# Tuning a nanobody against the Thoeris protein ThsB

The target is ThsB, a TIR-like domain-containing protein of the bacterial Thoeris antiphage system.

Target sequence: MTRKVFFSFHYEPDIQRAHVVRNSWVTKKDREQAGFFDSSVFEAKKRTSDDAIATFLKAGLQGASVTCVLTGAQTAYREWVRYEILQSFKDGRGLINVAIHTISNLKGLKTTAGANPLSLLGGEVKGDTLHFKEHNGSKWVWTSRVKSMPLAGVAYDLGGRSNFTFDQLFPSFEWSSDGGYDNLGTWVEDAAQAAGR

Starting nanobody: EVKLVESGGGLVQPGGSLRLSCAASGSISNLLDMGWYRQTPGKQRDLVADIYISGLIFYGDSVKGRFTISRDNTKNTVYLQMNSLKPEDTAVYYCYGNSIFGNGYWGQGTQVTVSS

The predicted pose of the binder on its target:
């Protein structure tokens, strides 16, 4: 089955590492029809309206079965990466995190490990409603850009949790040590199936 | 949507040269990158070259120094100059383009054969 993957990453510092991952995705046989979205380009451009950017990114996420966050040193703190993760959860899309700091850039340089963006996002159940939260570096705050949702609409088994971070629900991998070249396809398929896709 | 049309393939002797081109048409204003992959029977596709609208360029290891990719944004056309061709370069060469919306597009492929 051909899978469409939305790759979410921090464009300026990480595009060369992200290209290695995208290349491994598009070169495999059952992925010829796969699309993927390089969404962080807008973080490098001027923004005139946050609502317009959110609408644009929501449209870009449509049709993707899985959102794959490619995590470098500062990825977890990018507001639009966080938006893509939260909106993917809300839309019932598969989610995985792949750390890419060990992939060399064109000059042969690696970067430092960044925080797992899934560990800085979460949810709390209040009555019949799931509310989203994010860590701002000092404390947890409620998200403003992605609104709460009915608990009945959540695609994932929360495992009885009423308070969670996304890393408790979704897997994280490291590209080099976890054999990402060979295993990205399996990771994506497992994530899609877990989301009922 | 986006249509990619390759040209320039053919038969060439080892040490020779070919130039491939790929023209994009349709809803092309949002193409982020265009490039070339190649495939031999029974193997997966391999990156040959990829060029982003910013000018950032990637090459496959086996073609570095021999192949040159360029892009004419006014014509939405990417070119691949292939020099010092070897029998190992024999493959179907596919144009590939990717939009900023995550849609990937493939051409139909053009055969390049390097044979004495």
């Amino acid at each position: 089955m051909t899978r469409k993957v939305f790759f979410s990453f921090h464009y300026e510092p990480d595009i060369q590492r992200a290209h290695v991952v995208r290349n491994s995705w598009v070169t495999k046989k059952d992925r010829e029809q796969a699309g993927f979205f390089d969404s962080s380009v807008f973080e490098a451009k001027k923004r005139t309206s946050d609502d317009a950017i959110a609408t644009f990114l929501k449209a870009g996420l449509q049709g993707a079965s899985v959102t794959c966050v490619l995590t470098g040193a500062q990825t977890a703190y990018r507001e639009w990466v966080r938006y893509e993760i939260l909106q993917s959860f809300k839309d019932g899309r598969g989610l995985i995190n792949v750390a890419i700091h060990t992939i060399s850039n064109l000059k042969g340089l690696k970067t430092t490990a960044g925080a797992n963006p899934l560990s800085l996002l979460g949810g709390e159940v209040k009555g019949d409603t799931l509310h989203f939260k994010e860590h701002n570096g000092s404390k947890w705050v409620w998200t403003s850009r992605v609104k709460s949702m009915p608990l009945a609409g959540v695609a994932y088994d929360l495992g009885g949790r009423s308070n969670f971070t996304f890393d408790q629900l979704f897997p994280s991998f490291e590209w080099s040590s976890d054999g990402g070249y060979d295993n990205l396809g399996t990771w994506v398929e497992d994530a899609a199936q877990a989301a009922g896709r | 949507e986006v249509k990619l049309v390759e040209s320039g393939g053919g038969l060439v002797q080892p040490g020779g040269s070919l130039r491939l081109s790929c023209a994009a048409s349709g809803s092309i204003s949002n193409l982020l990158d265009m490039g070339w992959y190649r495939q031999t029977p029974g193997k997966q596709r391999d990156l040959v070259a990829d060029i982003y609208i910013s000018g950032l360029i990637f090459y496959g290891d086996s073609v570095k120094g021999r192949f040159t990719i360029s892009r004419d944004n006014t014509k939405n056309t990417v070119y691949l100059q292939m020099n010092s061709l070897k029998p190992e370069d024999t493959a179907v060469y596919y144009c590939y383009g990717n939009s900023i919306f995550g849609n990937g597009y493939w051409g139909q492929g053009t055969q390049v054969t390097v044979s004495s």

Residues are numbered sequentially along each chain, not by an antibody scheme. Nothing here is measured experimentally: structures and binding effects alike are computed predictions.

The site is largely helical. The nanobody's CDR2 loop covers target Ile15, Gln16 and His19, CDR1 reaches target Arg22 and Val41, and CDR3 meets target Phe42 and Phe56. Framework residues also take part. Each mutant is made from the best design so far, the incumbent, and compared with it.

## 1. F58K

Binder Phe58, in CDR2, rests against target Gln16, His19 and Leu106. With lysine there, the mutant scores far below the incumbent. It cannot be placed reliably on the target, perhaps because a flexible, charged chain is a poor substitute for a flat ring.

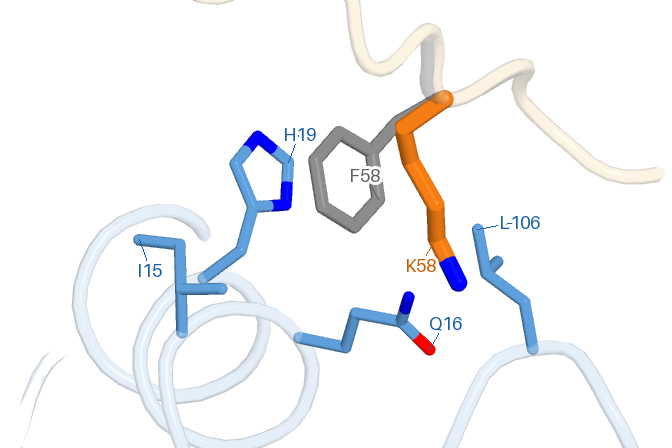
F58K laid onto the earlier pose, with the old side chain gray, the new one orange, and target Ile15, Gln16, His19 and Leu106 blue. In every panel, a dashed line is a polar contact in that particular model; only those that persist from model to model count as bonds in the text.

## 2. F101I

In CDR3, binder Phe101 lies against target Phe56. Isoleucine is predicted to improve binding, and this mutant becomes the incumbent. Ile101 keeps that contact, while binder Asn103 loses a hydrogen bond to target Lys4. The contacts do not explain the gain, though a smaller hydrophobic side chain may fit more easily.

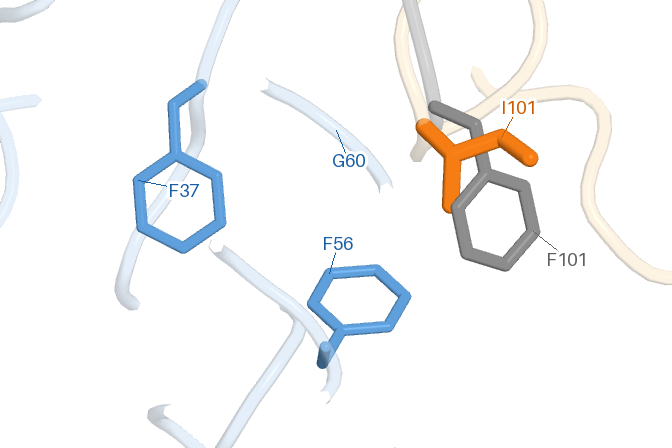
F101I beside target Phe37, Phe56 and Gly60.

## 3. D50G

Binder Asp50, in CDR2, touches target His19 and forms a salt bridge with target Arg22. Glycine brings a large predicted loss. No dependable binding mode emerges, plausibly because removing the side chain deprives the arginine of a negatively charged partner.

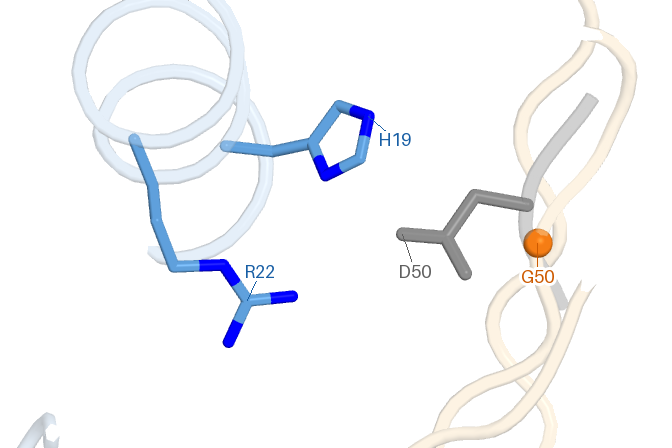
D50G with target His19 and Arg22.

## 4. Y52K

Binder Tyr52, also in CDR2, sits against target Ile15, His19 and Phe36 and hydrogen-bonds to His19 and Arg22. Lysine is expected to reduce affinity sharply. The mutant's placement is uncertain, but the change removes an aromatic surface and would put a positive charge near Arg22, both likely costs.

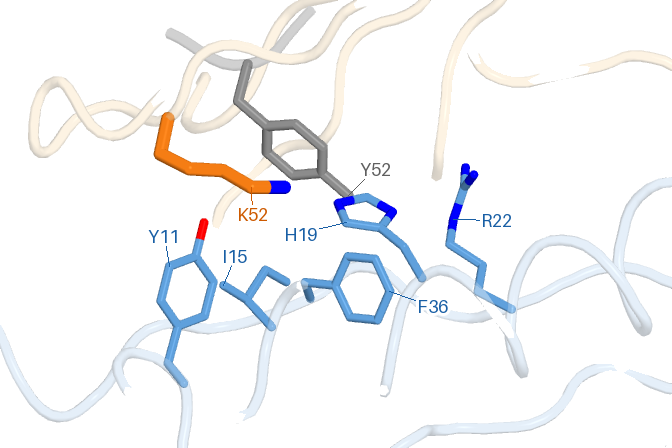
Y52K among target Tyr11, Ile15, His19, Arg22 and Phe36.

## 5. F58Y

This change adds a hydroxyl to binder Phe58, whose ring meets target Gln16, His19 and Leu106. It is predicted to impair binding severely. There is no trustworthy complex to inspect, but aromatic character alone seems insufficient: the hydroxyl may lack room or a hydrogen-bonding partner.

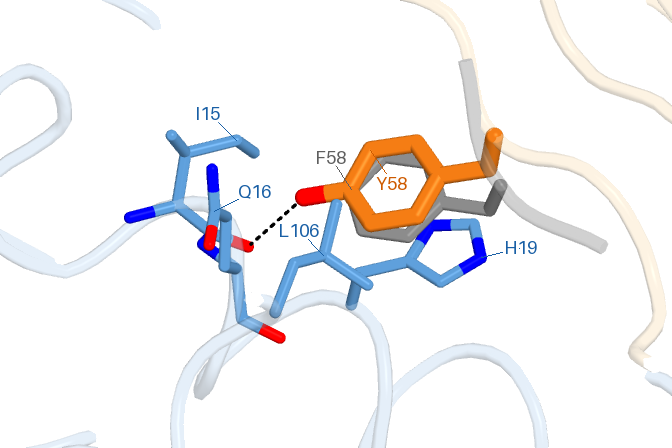
F58Y near target Ile15, Gln16, His19 and Leu106.

## 6. F58N

Asparagine puts a small amide where binder Phe58 contacts target Gln16, His19 and Leu106. The result is a large predicted loss, with no well-defined pose. A short, polar side chain probably cannot cover the surface that the ring spans.

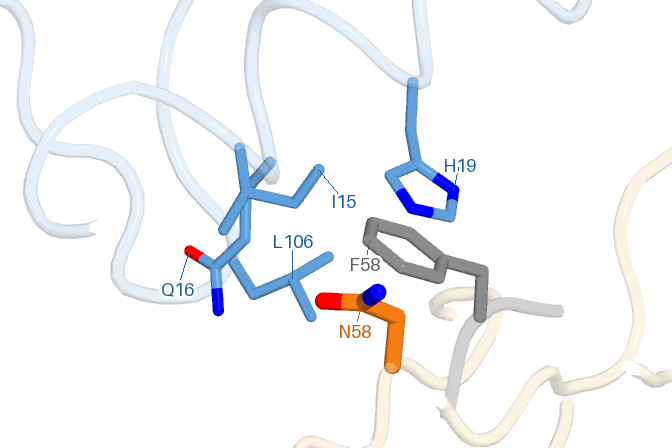
F58N alongside target Ile15, Gln16, His19 and Leu106.

## 7. G104S

Binder Gly104, in CDR3, only grazes target Gln33. The serine mutant scores below the incumbent. Ser104 does hydrogen-bond to the Gln33 backbone, and binder Leu32 and Ile100 gain contacts with target Tyr11 and Phe37, respectively. These additions leave the loss unexplained, although the loop may need glycine's backbone freedom.

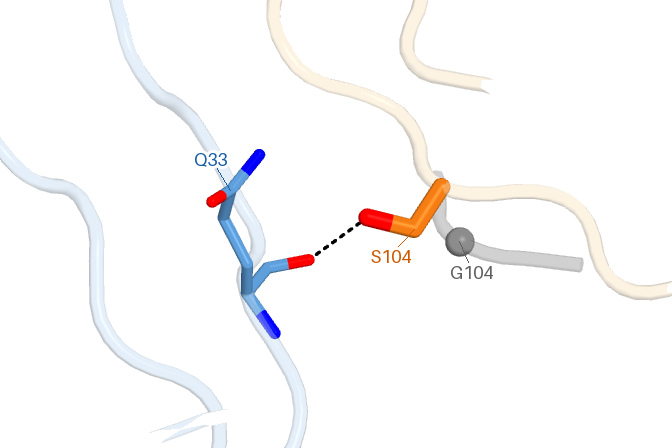
G104S next to target Gln33.

## 8. Y52F

This change removes the hydroxyl from binder Tyr52, which hydrogen-bonds to target His19 and Arg22 and lies against Ile15, His19 and Phe36. A large predicted gain makes this the new incumbent.

Phe52 gives up the hydrogen bonds and the Phe36 contact, and nestles against target Tyr11, Ile15 and His19. Taken with the lysine result, this suggests that the ring is what matters. Burying a hydroxyl means stripping away its water, a cost its hydrogen bonds may not have repaid.

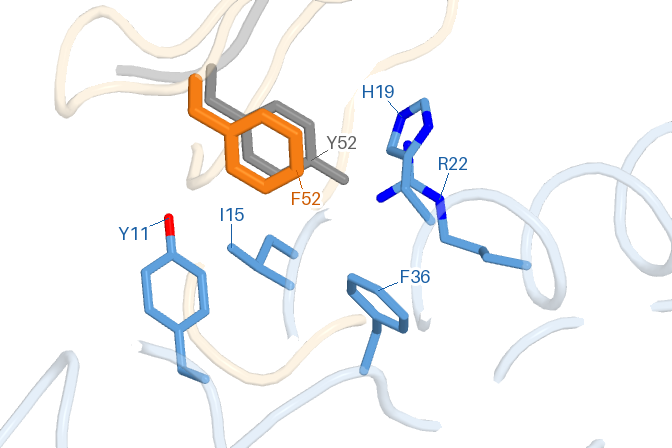
Y52F with target Tyr11, Ile15, His19, Arg22 and Phe36.

## 9. I101V

Binder Ile101 leans on target Phe56, and valine shortens it by one carbon. The mutant scores about level with the incumbent, so isoleucine stays. Val101 still reaches Phe56, suggesting that the extra carbon contributes little in this setting.

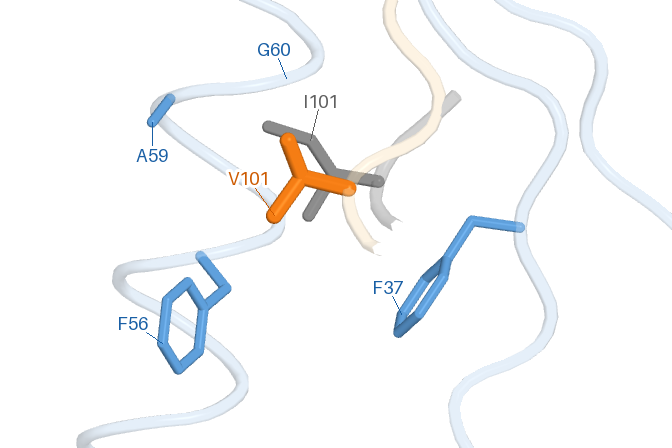
I101V near target Phe37, Phe56, Ala59 and Gly60.

## 10. D50Y

In the incumbent, binder Asp50 touches and hydrogen-bonds to target His19 while pairing with target Arg22. Tyrosine is expected to reduce affinity greatly. The nanobody finds no convincing position. Since both glycine and a bulky ring fare badly here, the likely requirement is a compact, negatively charged group.

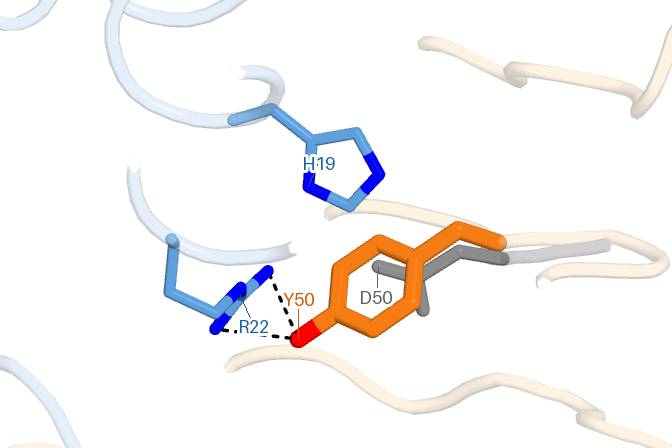
D50Y beside target His19 and Arg22.

## 11. G102H

Binder Gly102, in CDR3, hydrogen-bonds through its backbone to target Gln33. Histidine is predicted to impair binding substantially. The hydrogen bond disappears and His102 merely brushes target Gln33, Ala34 and Gly35, although binder Ile100 picks up target Val41 and Phe42. The added bulk may push the loop out of its close approach.

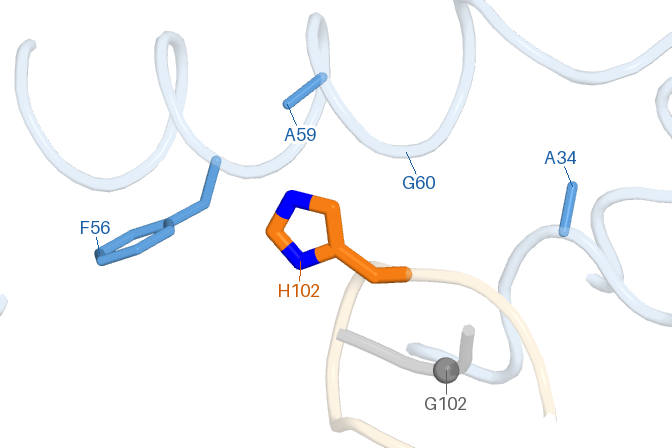
G102H, with the old binder laid onto the new pose, near target Ala34, Phe56, Ala59 and Gly60.

## 12. F58P

Proline replaces binder Phe58 opposite target Gln16, His19 and Leu106. This mutant scores far below the incumbent, and its binding geometry is unresolved. Besides losing the aromatic surface, proline removes a backbone hydrogen-bond donor and may distort the local fold.

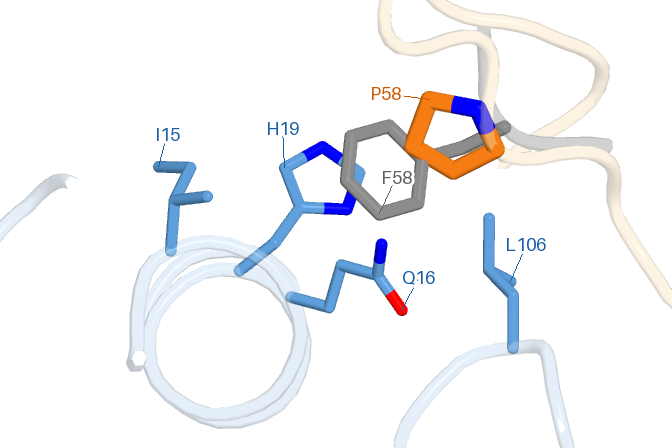
F58P with target Ile15, Gln16, His19 and Leu106.

## 13. I100L

In the incumbent, binder Ile100 of CDR3 makes only glancing contact with target Phe37. Its isomer leucine is expected to enhance affinity, and the change is carried forward.

Leu100 settles against target Val41 and Phe42. Next door, binder Ile101 gains contact with target Phe37 and a backbone-to-backbone hydrogen bond with target Phe36, while binder Ser54 now hydrogen-bonds to target Tyr11. Moving the side chain's branch farther from the backbone may let the whole loop seat better.

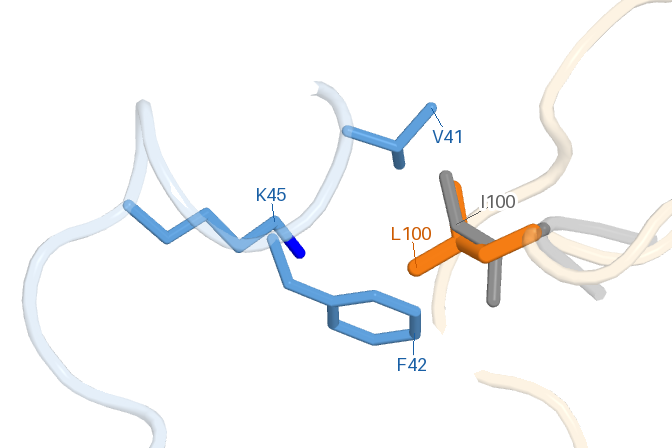
I100L beside target Val41, Phe42 and Lys45.

## 14. F58R

Arginine offers a long chain with a flat, charged tip where binder Phe58 meets target Gln16, His19 and Leu106. The predicted loss is large, and no reliable arrangement is found. As with the other replacements here, the likely problem is losing the close fit of a nonpolar phenyl ring.

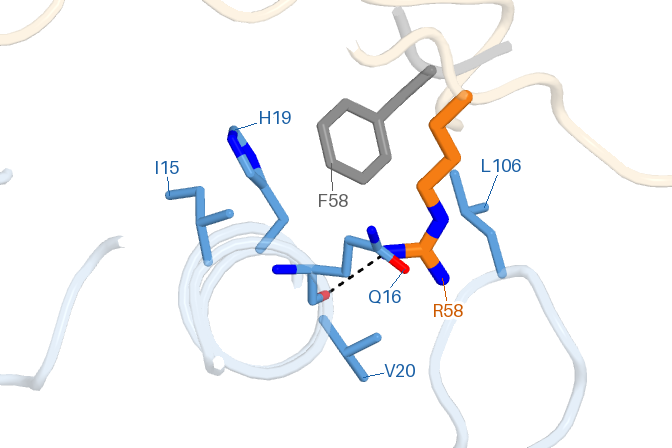
F58R among target Ile15, Gln16, His19, Val20 and Leu106.

## 15. D33F

Binder Asp33, in CDR1, forms a salt bridge with target Arg22. Phenylalanine is predicted to impair binding heavily. The modelled complex is too uncertain to read, but the change probably breaks a useful charge pair and may also crowd the arginine.

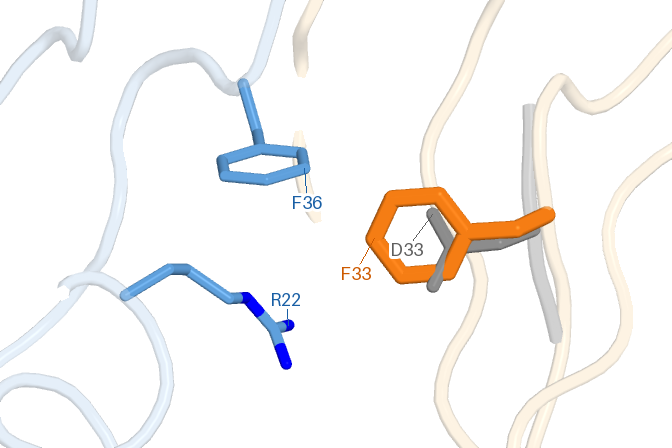
D33F with target Arg22 and Phe36.

## 16. I101F

Binder Ile101 now sits among target Phe6, Phe37, Phe56 and Leu57, its backbone hydrogen-bonded to that of target Phe36. With the original phenylalanine restored, the mutant scores far below the incumbent.

Phe101 keeps only the Phe56 contact, and binder Ser54 loses its hydrogen bond to target Tyr11. The ring seems too bulky to enter this hydrophobic pocket as isoleucine does, consistent with the earlier predicted gain from F101I.

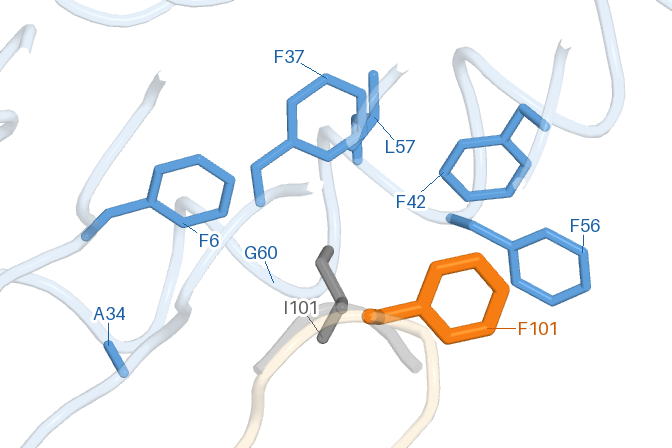
I101F among target Phe6, Phe37, Phe42, Phe56 and Leu57.

## The resulting design and what this target wants

The best design is mutant 13, carrying Y52F/I100L/F101I. It scores far above the starting nanobody, and its interface is predicted with confidence.

Final nanobody: EVKLVESGGGLVQPGGSLRLSCAASGSISNLLDMGWYRQTPGKQRDLVADIFISGLIFYGDSVKGRFTISRDNTKNTVYLQMNSLKPEDTAVYYCYGNSLIGNGYWGQGTQVTVSS

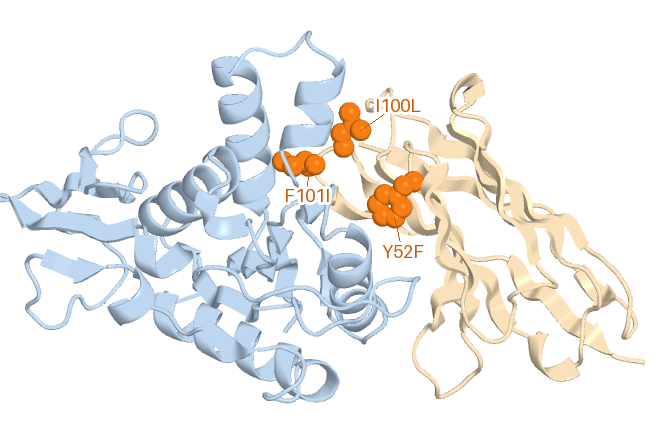
The final complex, with the target pale blue, the binder pale orange and the side chains of Y52F/I100L/F101I as orange spheres.

Around target His19 and Arg22, the predictions favor small acids beside nonpolar rings. Binder Asp33 and Asp50 both pair with the arginine, while binder Phe52 and Phe58 lie against the histidine and its neighbours. Even tyrosine scores far below phenylalanine at either ring position.

In CDR3, they favor aliphatic side chains: leucine at 100 against target Val41 and Phe42, and isoleucine at 101 among target Phe6, Phe37, Phe56 and Leu57. Valine at 101 scores about the same, though it is tested only before I100L. Framework contacts, such as binder Tyr37 with target Asn23, Val26 and Thr27, complete the modelled interface, but their importance is untested.

The predictions argue against removing either acid, putting positive charge at binder positions 52 or 58, placing phenylalanine at 101, or enlarging Gly102 or Gly104. Overall, they appear to reward paired charges and snug hydrophobic fit more consistently than extra hydrogen bonds.